# Minibinder design review: a nucleotidyltransferase domain from an Omnitrophica bacterium

The surface covered by this 91-residue minibinder ran across strands, helices and loops of a nucleotidyltransferase domain-containing protein from an Omnitrophica bacterium. It included an acidic pair on the strands, a helix with exposed aliphatic side chains, and a phenylalanine near a glutamate. Every structure and outcome here was computed, and none was confirmed by experiment.

Target sequence: MVKTKPQLRAIVKRLVAQLEEKSIFVQKLILFGSYVTGKAEEYSDMDIAVISDSFRGKGILKRQELLGEALYSLGEPIEALGYTVSEYRNIKPASFLSEIISSGKVIYSKN

Starting binder: DEVEKFVLKALKIIAKGKAEAKGEEIEIDEKDPKAKRLIRALKKLGKKNGPEQKEVASKAFEKLVEMAKKFGRRMSLNVMIQIVEEVFNQQ

A model of the two together, with the target as the first chain:
């Protein structure tokens, strides 16, 4: 059940709309994990990093609550993480985000 | 190896919490690529803490247990990596 490029584009459009409806204004979406490495299996989650300043000042628990609310009605098996624009621009060496950026694929970028 | 023991212990607690929330029996596969990613990330960070590694690992474990109680079935390996990374970066 690996997504085609048109299916992925449609999912991205819906995901951005759902996030924005919940006041999460997306700067970038980065696809990573098995969907990028080509090792995705049936029922594999899509691993997506959401870059947004809407996470500023919010800890991991709160970011996951907001992401969960936005993803609830989407109907796609997405596992999302939230990072701020500052964290994205000031990447710490050997961090998880640095691995996500180096091995991942930007699938959405605001202007 | 302290980091690996901590990771496996945390994964077992989270798997048990997920199984209880769903009424299912779930075990962690130590060969899971996401578990390997978590172990690798923690080994990179753990070397920064040298002799204090046990204390930092204990704090990360306590934080993971706290979060697992709040997230239940939504606690993922990717989120665990973020949590442990946050704890290590504060030391």
């Amino acid at each position: 059940m690996v997504k085609t490029k048109p299916q992925l584009r449609a999912i991205v459009k819906r995901l951005v709309a759902q996030l924005e409806e919940k006041s999460i204004f997306v700067q970038k979406l980065i696809l990573f994990g098995s969907y990028v490495t080509g090792k995705a299996e049936e029922y594999s989650d899509m691993d997506i990093a959401v870059i947004s300043d809407s996470f500023r000042g919010k800890g991991i628990l709160k970011r996951q609550e907001l992401l969960g609310e936005a993803l609830y009605s989407l109907g796609e098996p997405i596992e999302a993480l939230g990072y701020t624009v500052s964290e994205y621009r000031n990447i710490k060496p050997a961090s998880f985000l640095s691995e996500i950026i180096s091995s991942g694929k930007v699938i959405y970028s605001k202007n | 190896d302290e980091v690996e023991k901590f990771v496996l212990k945390a994964l077992k607690i989270i798997a048990k919490g997920k199984a209880e929330a769903k009424g299912e029996e779930i075990e962690i596969d130590e060969k899971d690529p996401k578990a390997k990613r978590l172990i690798r990330a923690l080994k990179k960070l753990g070397k920064k803490n040298g002799p204090e590694q046990k204390e930092v690992a204990s704090k990360a474990f306590e934080k993971l247990v706290e979060m697992a109680k709040k997230f239940g079935r939504r606690m993922s390996l990717n989120v665990m990596i973020q949590i442990v990374e946050e704890v290590f970066n504060q030391q």

At the start, binder helix 2 paired K34 with target D47 and E79, rested R37 on target F96, and paired R40 with target E99. Helix 3 lay against target I60, L61 and Q64. Helix 4 spanned these regions, with its N78 hydrogen-bonded to the acidic pair. All substitutions were in the binder, and each design was built on and compared with the baseline, meaning the best design up to that point.

## The L61 helix and the acidic pair

Against the target, the F71→L design was predicted to perform better than the starting binder. On helix 3, leucine packed against target L61 and Q64, just as phenylalanine had. The smaller side chain may have fitted more comfortably, though the contacts did not show why. L71 was carried forward.

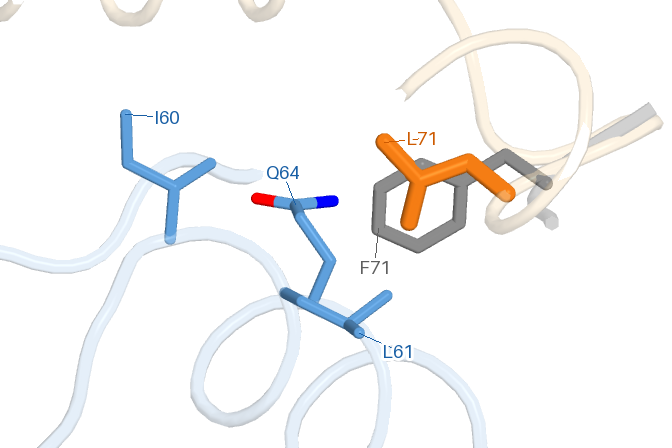
F71→L beside target I60, L61 and Q64, with the old side chain gray, the new one orange and target residues blue. Dashes in these pictures mark polar contacts in a single prediction; the text follows the consensus of the predictions, so the two can differ.

With N78→D + E86→S, both on helix 4, the modelled binder was about as tight as the baseline. D78 still packed against target F32, L81 and F96, but traded asparagine's hydrogen bonds to target D47 and E79 for a close approach of like charges. The shorter S86 largely withdrew from target I60, while binder Q82 recovered a hydrogen bond to the target G82 backbone. Neither substitution was kept.

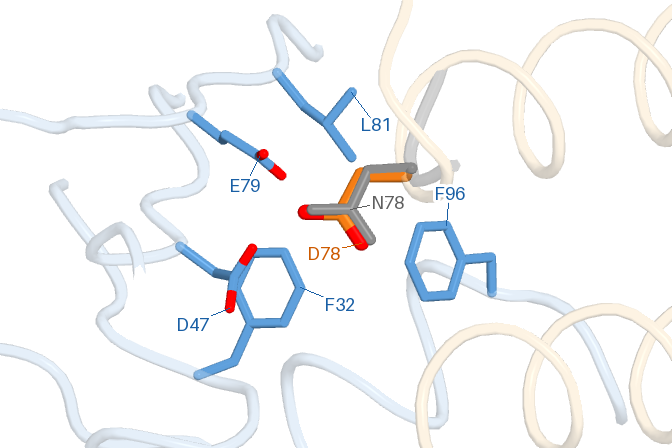
N78→D among target F32, D47, E79, L81 and F96.

Predicted engagement of the target by the L71→K + V79→A design waned. Lysine formed a salt bridge with target E65 in place of leucine's packing on L61 and Q64, while A79, on helix 4, still touched target Q64. Binder M67 and K70 also lost hold of target I60 and L61, respectively. Thinner coverage of that hydrophobic patch may have been the cost, but the two substitutions could not be judged separately. The baseline stood.

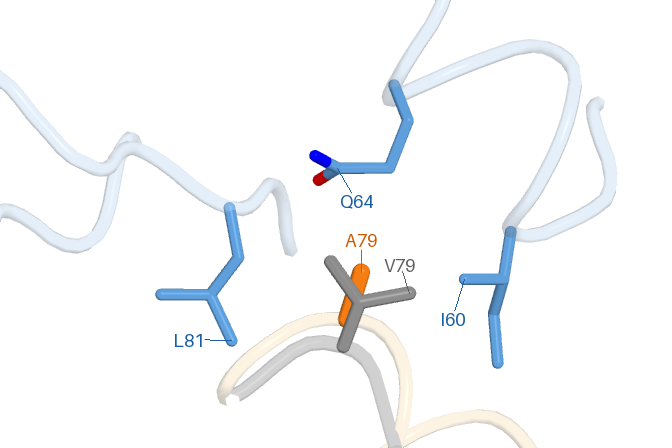
V79→A near target I60, Q64 and L81.

K70→L + I81→L left computed binding flat against the baseline. On helix 3, leucine packed on target L61 as lysine had, plausibly standing in for its hydrocarbon stem. On helix 4, the new leucine preserved the contact with target F96. Binder R40 lost its salt bridge to target E99, and the pair was set aside.

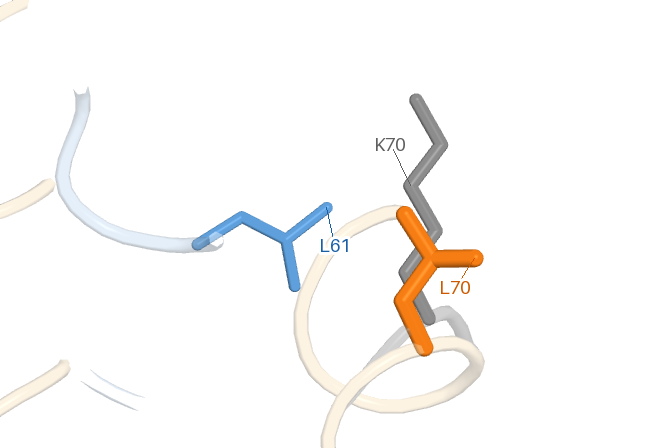
K70→L next to target L61.

The design with N78→D alone performed on par with the baseline in the prediction. Aspartate again kept the packing on target F32, L81 and F96 and brought negative charge close to D47 and E79. Such an arrangement is ordinarily repulsive, so the contacts did not explain the tolerance, although binder K34 may have offset some of the charge. N78 stayed.

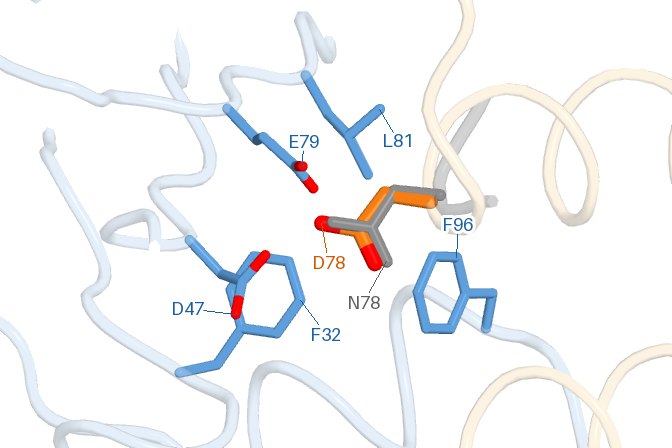
N78→D at the target's D47 and E79, with F32, L81 and F96.

R74→L yielded a binder expected to be about as tight as the baseline. In the loop between helices 3 and 4, both arginine and leucine only grazed target Q64, E65 and G68. The added hydrophobic group apparently found little to bury itself against, and it was not retained.

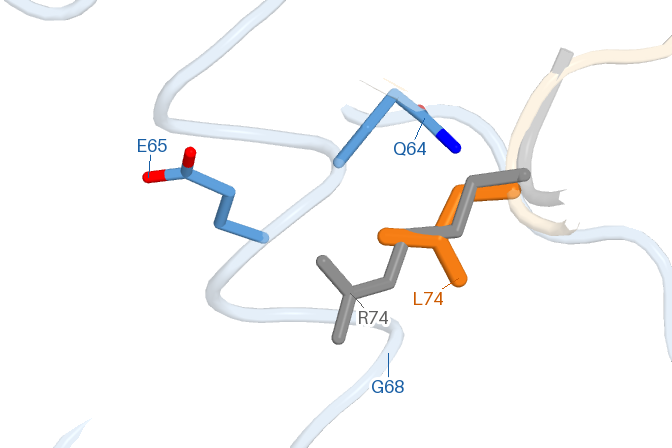
R74→L near target Q64, E65 and G68.

## Around F96

Modelled engagement by the R37→I design persisted essentially unchanged. Isoleucine, on helix 2, packed against target F96 as arginine had and also touched E99, while binder K44 gained a salt bridge to that glutamate. This suggested that a nonpolar surface could do the job at position 37 without a charge. The baseline kept R37.

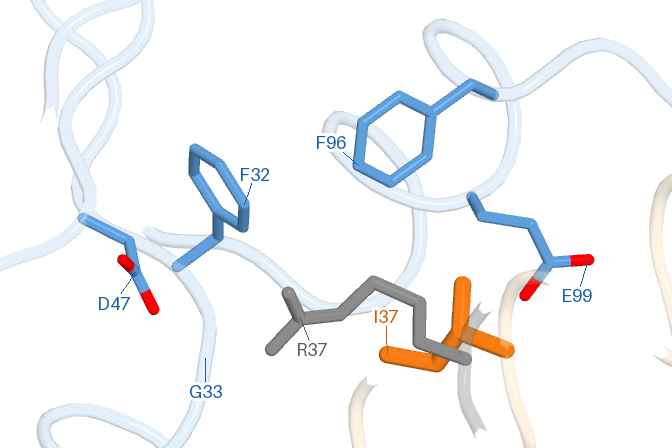
R37→I with target F32, G33, D47, F96 and E99.

For K48→L + I81→M, predicted binding was level with the baseline. Position 48, on helix 2, made no lasting contact with the target as either residue, and methionine took over isoleucine's packing on target F96. Binder R40 lost its salt bridge to target E99, while Q82 regained its bond to the target G82 backbone. Neither substitution went forward.

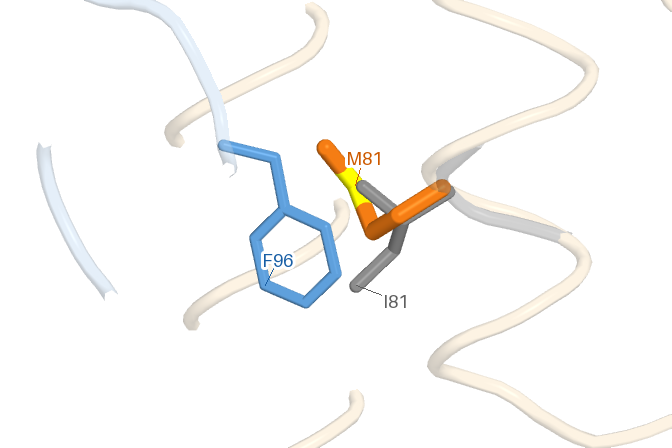
I81→M against target F96.

On its own, I81→L was computed to perform about as well as the baseline. Leucine held the contact with target F96, although binder R37 slipped off that ring, and the bond from binder Q82 to target G82 reappeared. Isoleucine, leucine and methionine thus seemed interchangeable here, probably because each offered the ring a similar hydrophobic surface. I81 remained.

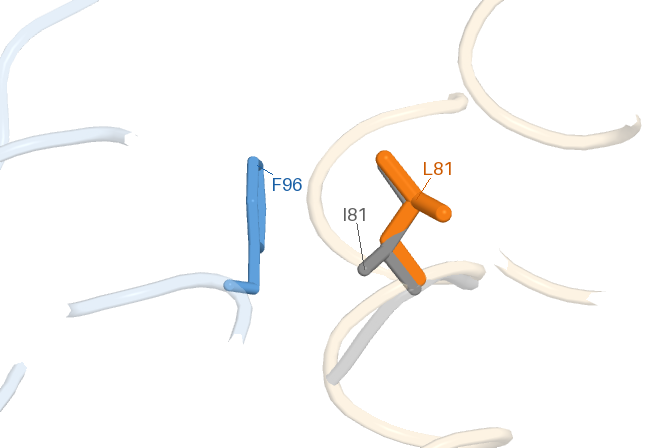
I81→L against target F96.

## Helix 3, helix 2 and their target contacts

L64→E + L71→R, both on helix 3, gave a predicted tighter binder than the baseline. The binder shifted on the target. E64 brushed target L61 and Q64, where leucine had made no consistent contact, and R71 gave up leucine's packing to lie loosely near target E65, G68 and E69. Binder K63 now packed on target L61 and M67 on E65, replacing the earlier contacts of K70 with L61 and M67 with I60. Arginine near two glutamates was electrostatically reasonable, but the gain may have come from the new pose as a whole. Both substitutions entered the baseline.

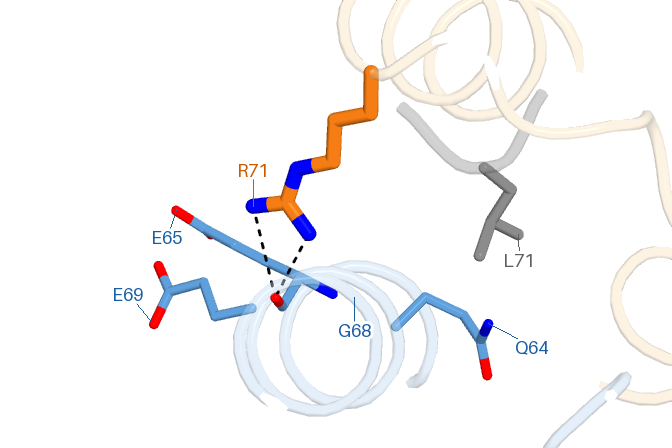
L71→R near target Q64, E65, G68 and E69, with the old binder superimposed on the new pose.

Predicted engagement by the A41→H + R73→Q design intensified greatly. Alanine on helix 2 had made no stable contact, whereas histidine packed on target F96 and hydrogen-bonded to E99. Its ring, both aromatic and polar, suited those neighbors. In the loop, Q73 stayed peripheral, skimming target Q64 as arginine had, and also G68. Binder K44 gained a hydrogen bond to the target A94 backbone, and binder E64 and R71 settled onto target L61 and Q64, respectively. Histidine made the more visible contribution, but was never tested without Q73. Both were carried forward.

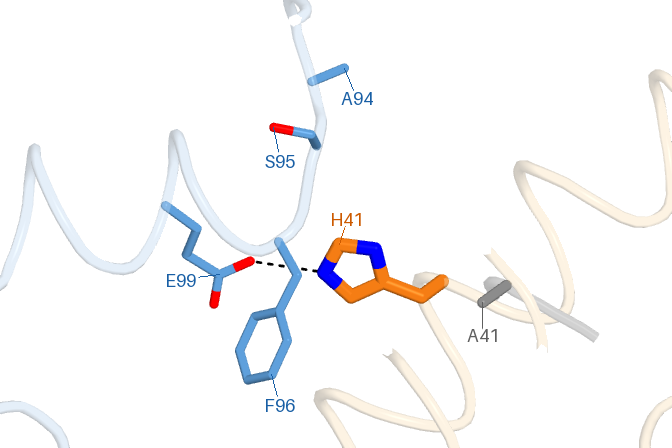
A41→H beside target A94, S95, F96 and E99.

R40→K + Q91→H left modelled binding flat relative to the new baseline. Lysine preserved helix 2's salt bridge to target E99, suggesting that either positive side chain served, and terminal position 91 stayed clear of the target. Binder A68 and Q73 picked up target L61, while contacts from binder K44, E64 and R71 lapsed. The pair was not adopted.

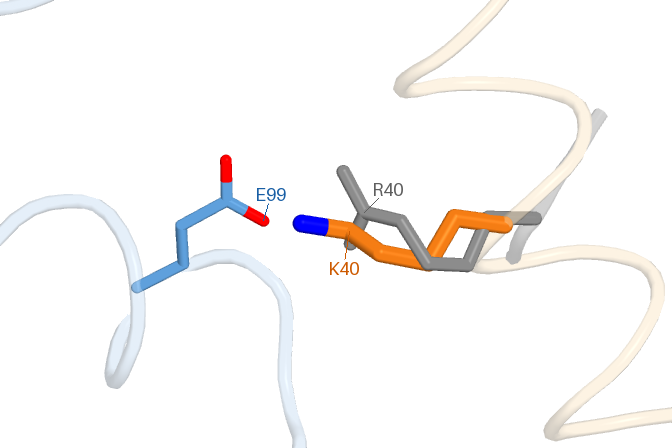
R40→K facing target E99.

Against the target, the H41→R design was predicted to perform far worse than the baseline. Yet arginine looked well connected: it packed on target S95 and F96, hydrogen-bonded to the A94 and S95 backbone, and formed a salt bridge with E99. Binder K44 lost its own bond to target A94. The contacts did not account for so large a drop, though a long cation may have crowded an already basic stretch of helix 2. H41 was retained.

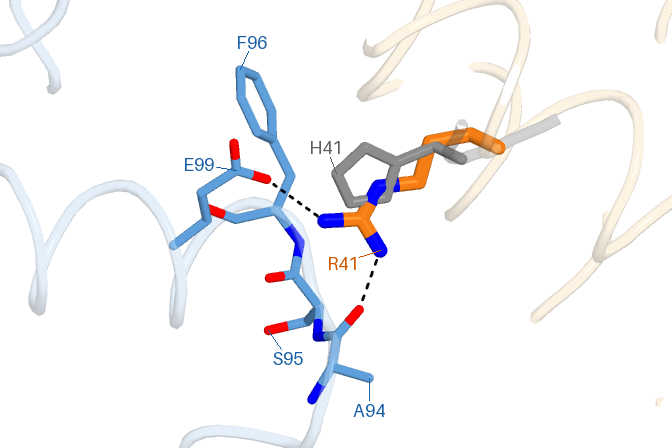
H41→R with target A94, S95, F96 and E99.

R71→Y produced what was expected to be a much looser binder than the baseline. Arginine had packed on target Q64 and E65, while tyrosine found no lasting partner. Binder E64 also left target L61, and binder E86 lost its hydrogen bond to the target I60 backbone. The rigid, uncharged ring may have disturbed the seating of helix 3 in this pose. R71 stayed.

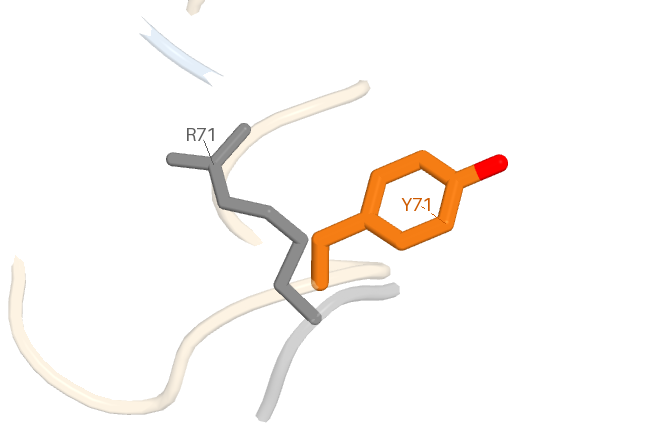
R71→Y with the old binder superimposed on the new pose and no target residue near enough to draw.

## The A94 loop and the I60–G68 helix

Computed engagement by the K44→R + E85→R design waned sharply. On helix 2, R44 exchanged lysine's bond to the target A94 backbone for a salt bridge with E99. On helix 4, R85 gave up glutamate's hydrogen bond to the target F96 backbone, bonding to A94 and packing on S95 and F96 instead. Farther away, binder E64, R71 and E86 lost contacts with the target helix. Arginine cannot replace glutamate as an acceptor for a backbone NH, which may have mattered, but neither substitution was isolated. Both were dropped.

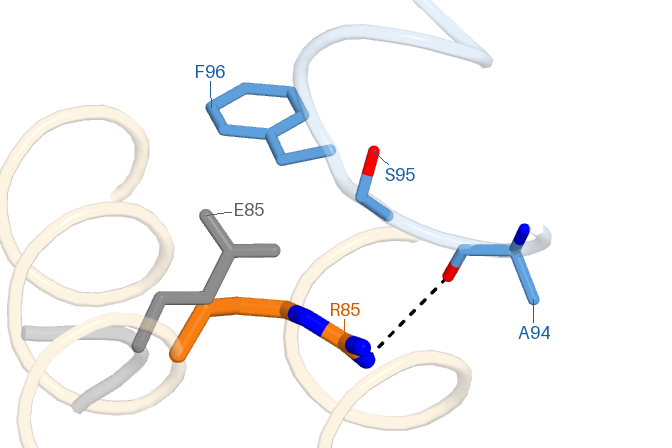
E85→R beside target A94, S95 and F96.

With E64→Q + L77→I, predicted binding fell far below the baseline. Binder Q64 packed on target L61 as glutamate had, and I77, on helix 4, skimmed target E79 as leucine had. Binder R71 lost its packing on target Q64, although other contacts formed, including binder V79 with target L81. These changes left the large loss unexplained. The missing charge or a β-branched residue within a helix could each have contributed, and the baseline was unchanged.

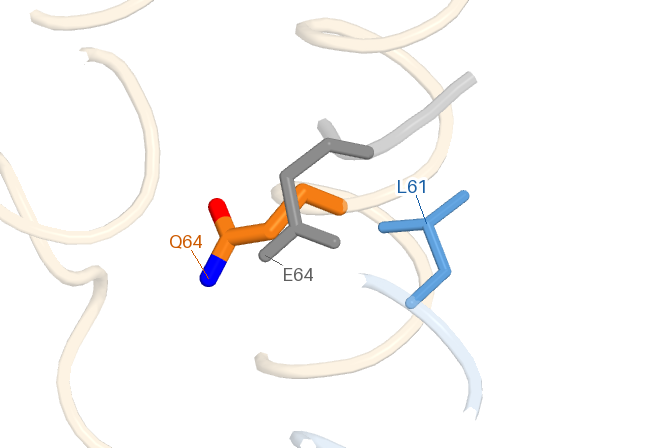
E64→Q next to target L61.

The R71→T + Q73→H design was modelled as performing on par with the baseline. Threonine lost arginine's packing on target Q64 and E65. However, the previously peripheral loop position 73 now packed on target L61 and hydrogen-bonded to its backbone, and binder A68 replaced E64 against that leucine. This may have compensated for the disengaged position 71, a relief the tyrosine design lacked. Neither substitution was kept.

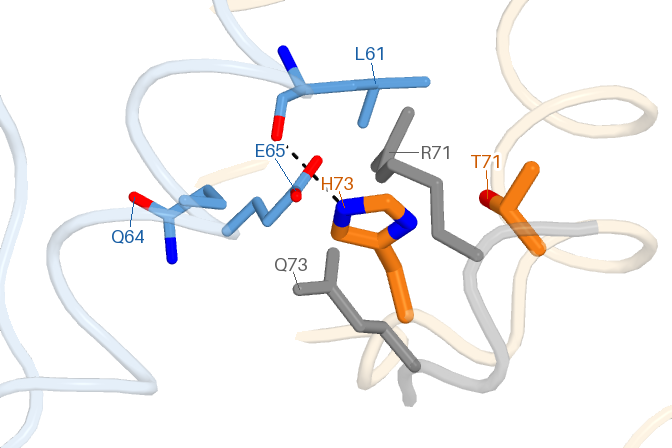
Q73→H and R71→T near target L61, Q64 and E65, with the old binder superimposed on the new pose.

## What the target wants from a binder

The best design overall carried A41→H + L64→E + F71→R + R73→Q. It was predicted to bind far better than the starting binder, with a confidently modelled interface.

Its sequence: DEVEKFVLKALKIIAKGKAEAKGEEIEIDEKDPKAKRLIRHLKKLGKKNGPEQKEVASKAFEKEVEMAKKRGQRMSLNVMIQIVEEVFNQQ

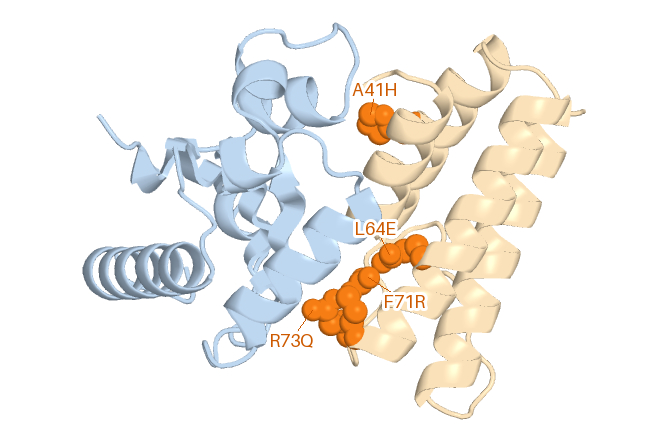
The whole complex, with the target pale blue, the binder pale orange and side chains that differ from the start as orange spheres.

Around target F96 and E99, the predictions favored histidine at binder position 41, touching both. They accepted an aliphatic residue at 81, arginine or isoleucine at 37, and either lysine or arginine at 40. Binder K44 and E85 hydrogen-bonded to the nearby target backbone and appeared worth preserving together.

At the target's acidic pair, D47 and E79, the favored model used a cation at binder position 34 and polar side chains at 76 and 78, though aspartate at 78 was tolerated. Binder Q82 bonded to the target G82 backbone and, with I83 and E86, covered target I60.

Along the target helix, the predictions favored keeping L61 covered, here by binder K63 and E64, with the long cation R71 lying across target Q64 and E65. Threonine at 71 was tolerated when accompanied by H73.

The modelled results argued against arginine at 41, tyrosine at 71 in this pose, and the pairs K44→R + E85→R, E64→Q + L77→I and, in the earlier pose, L71→K + V79→A. Leucine at peripheral positions 48 and 74 brought no evident gain. Nor was a new salt bridge enough, since several designs gained one and were still predicted to bind worse.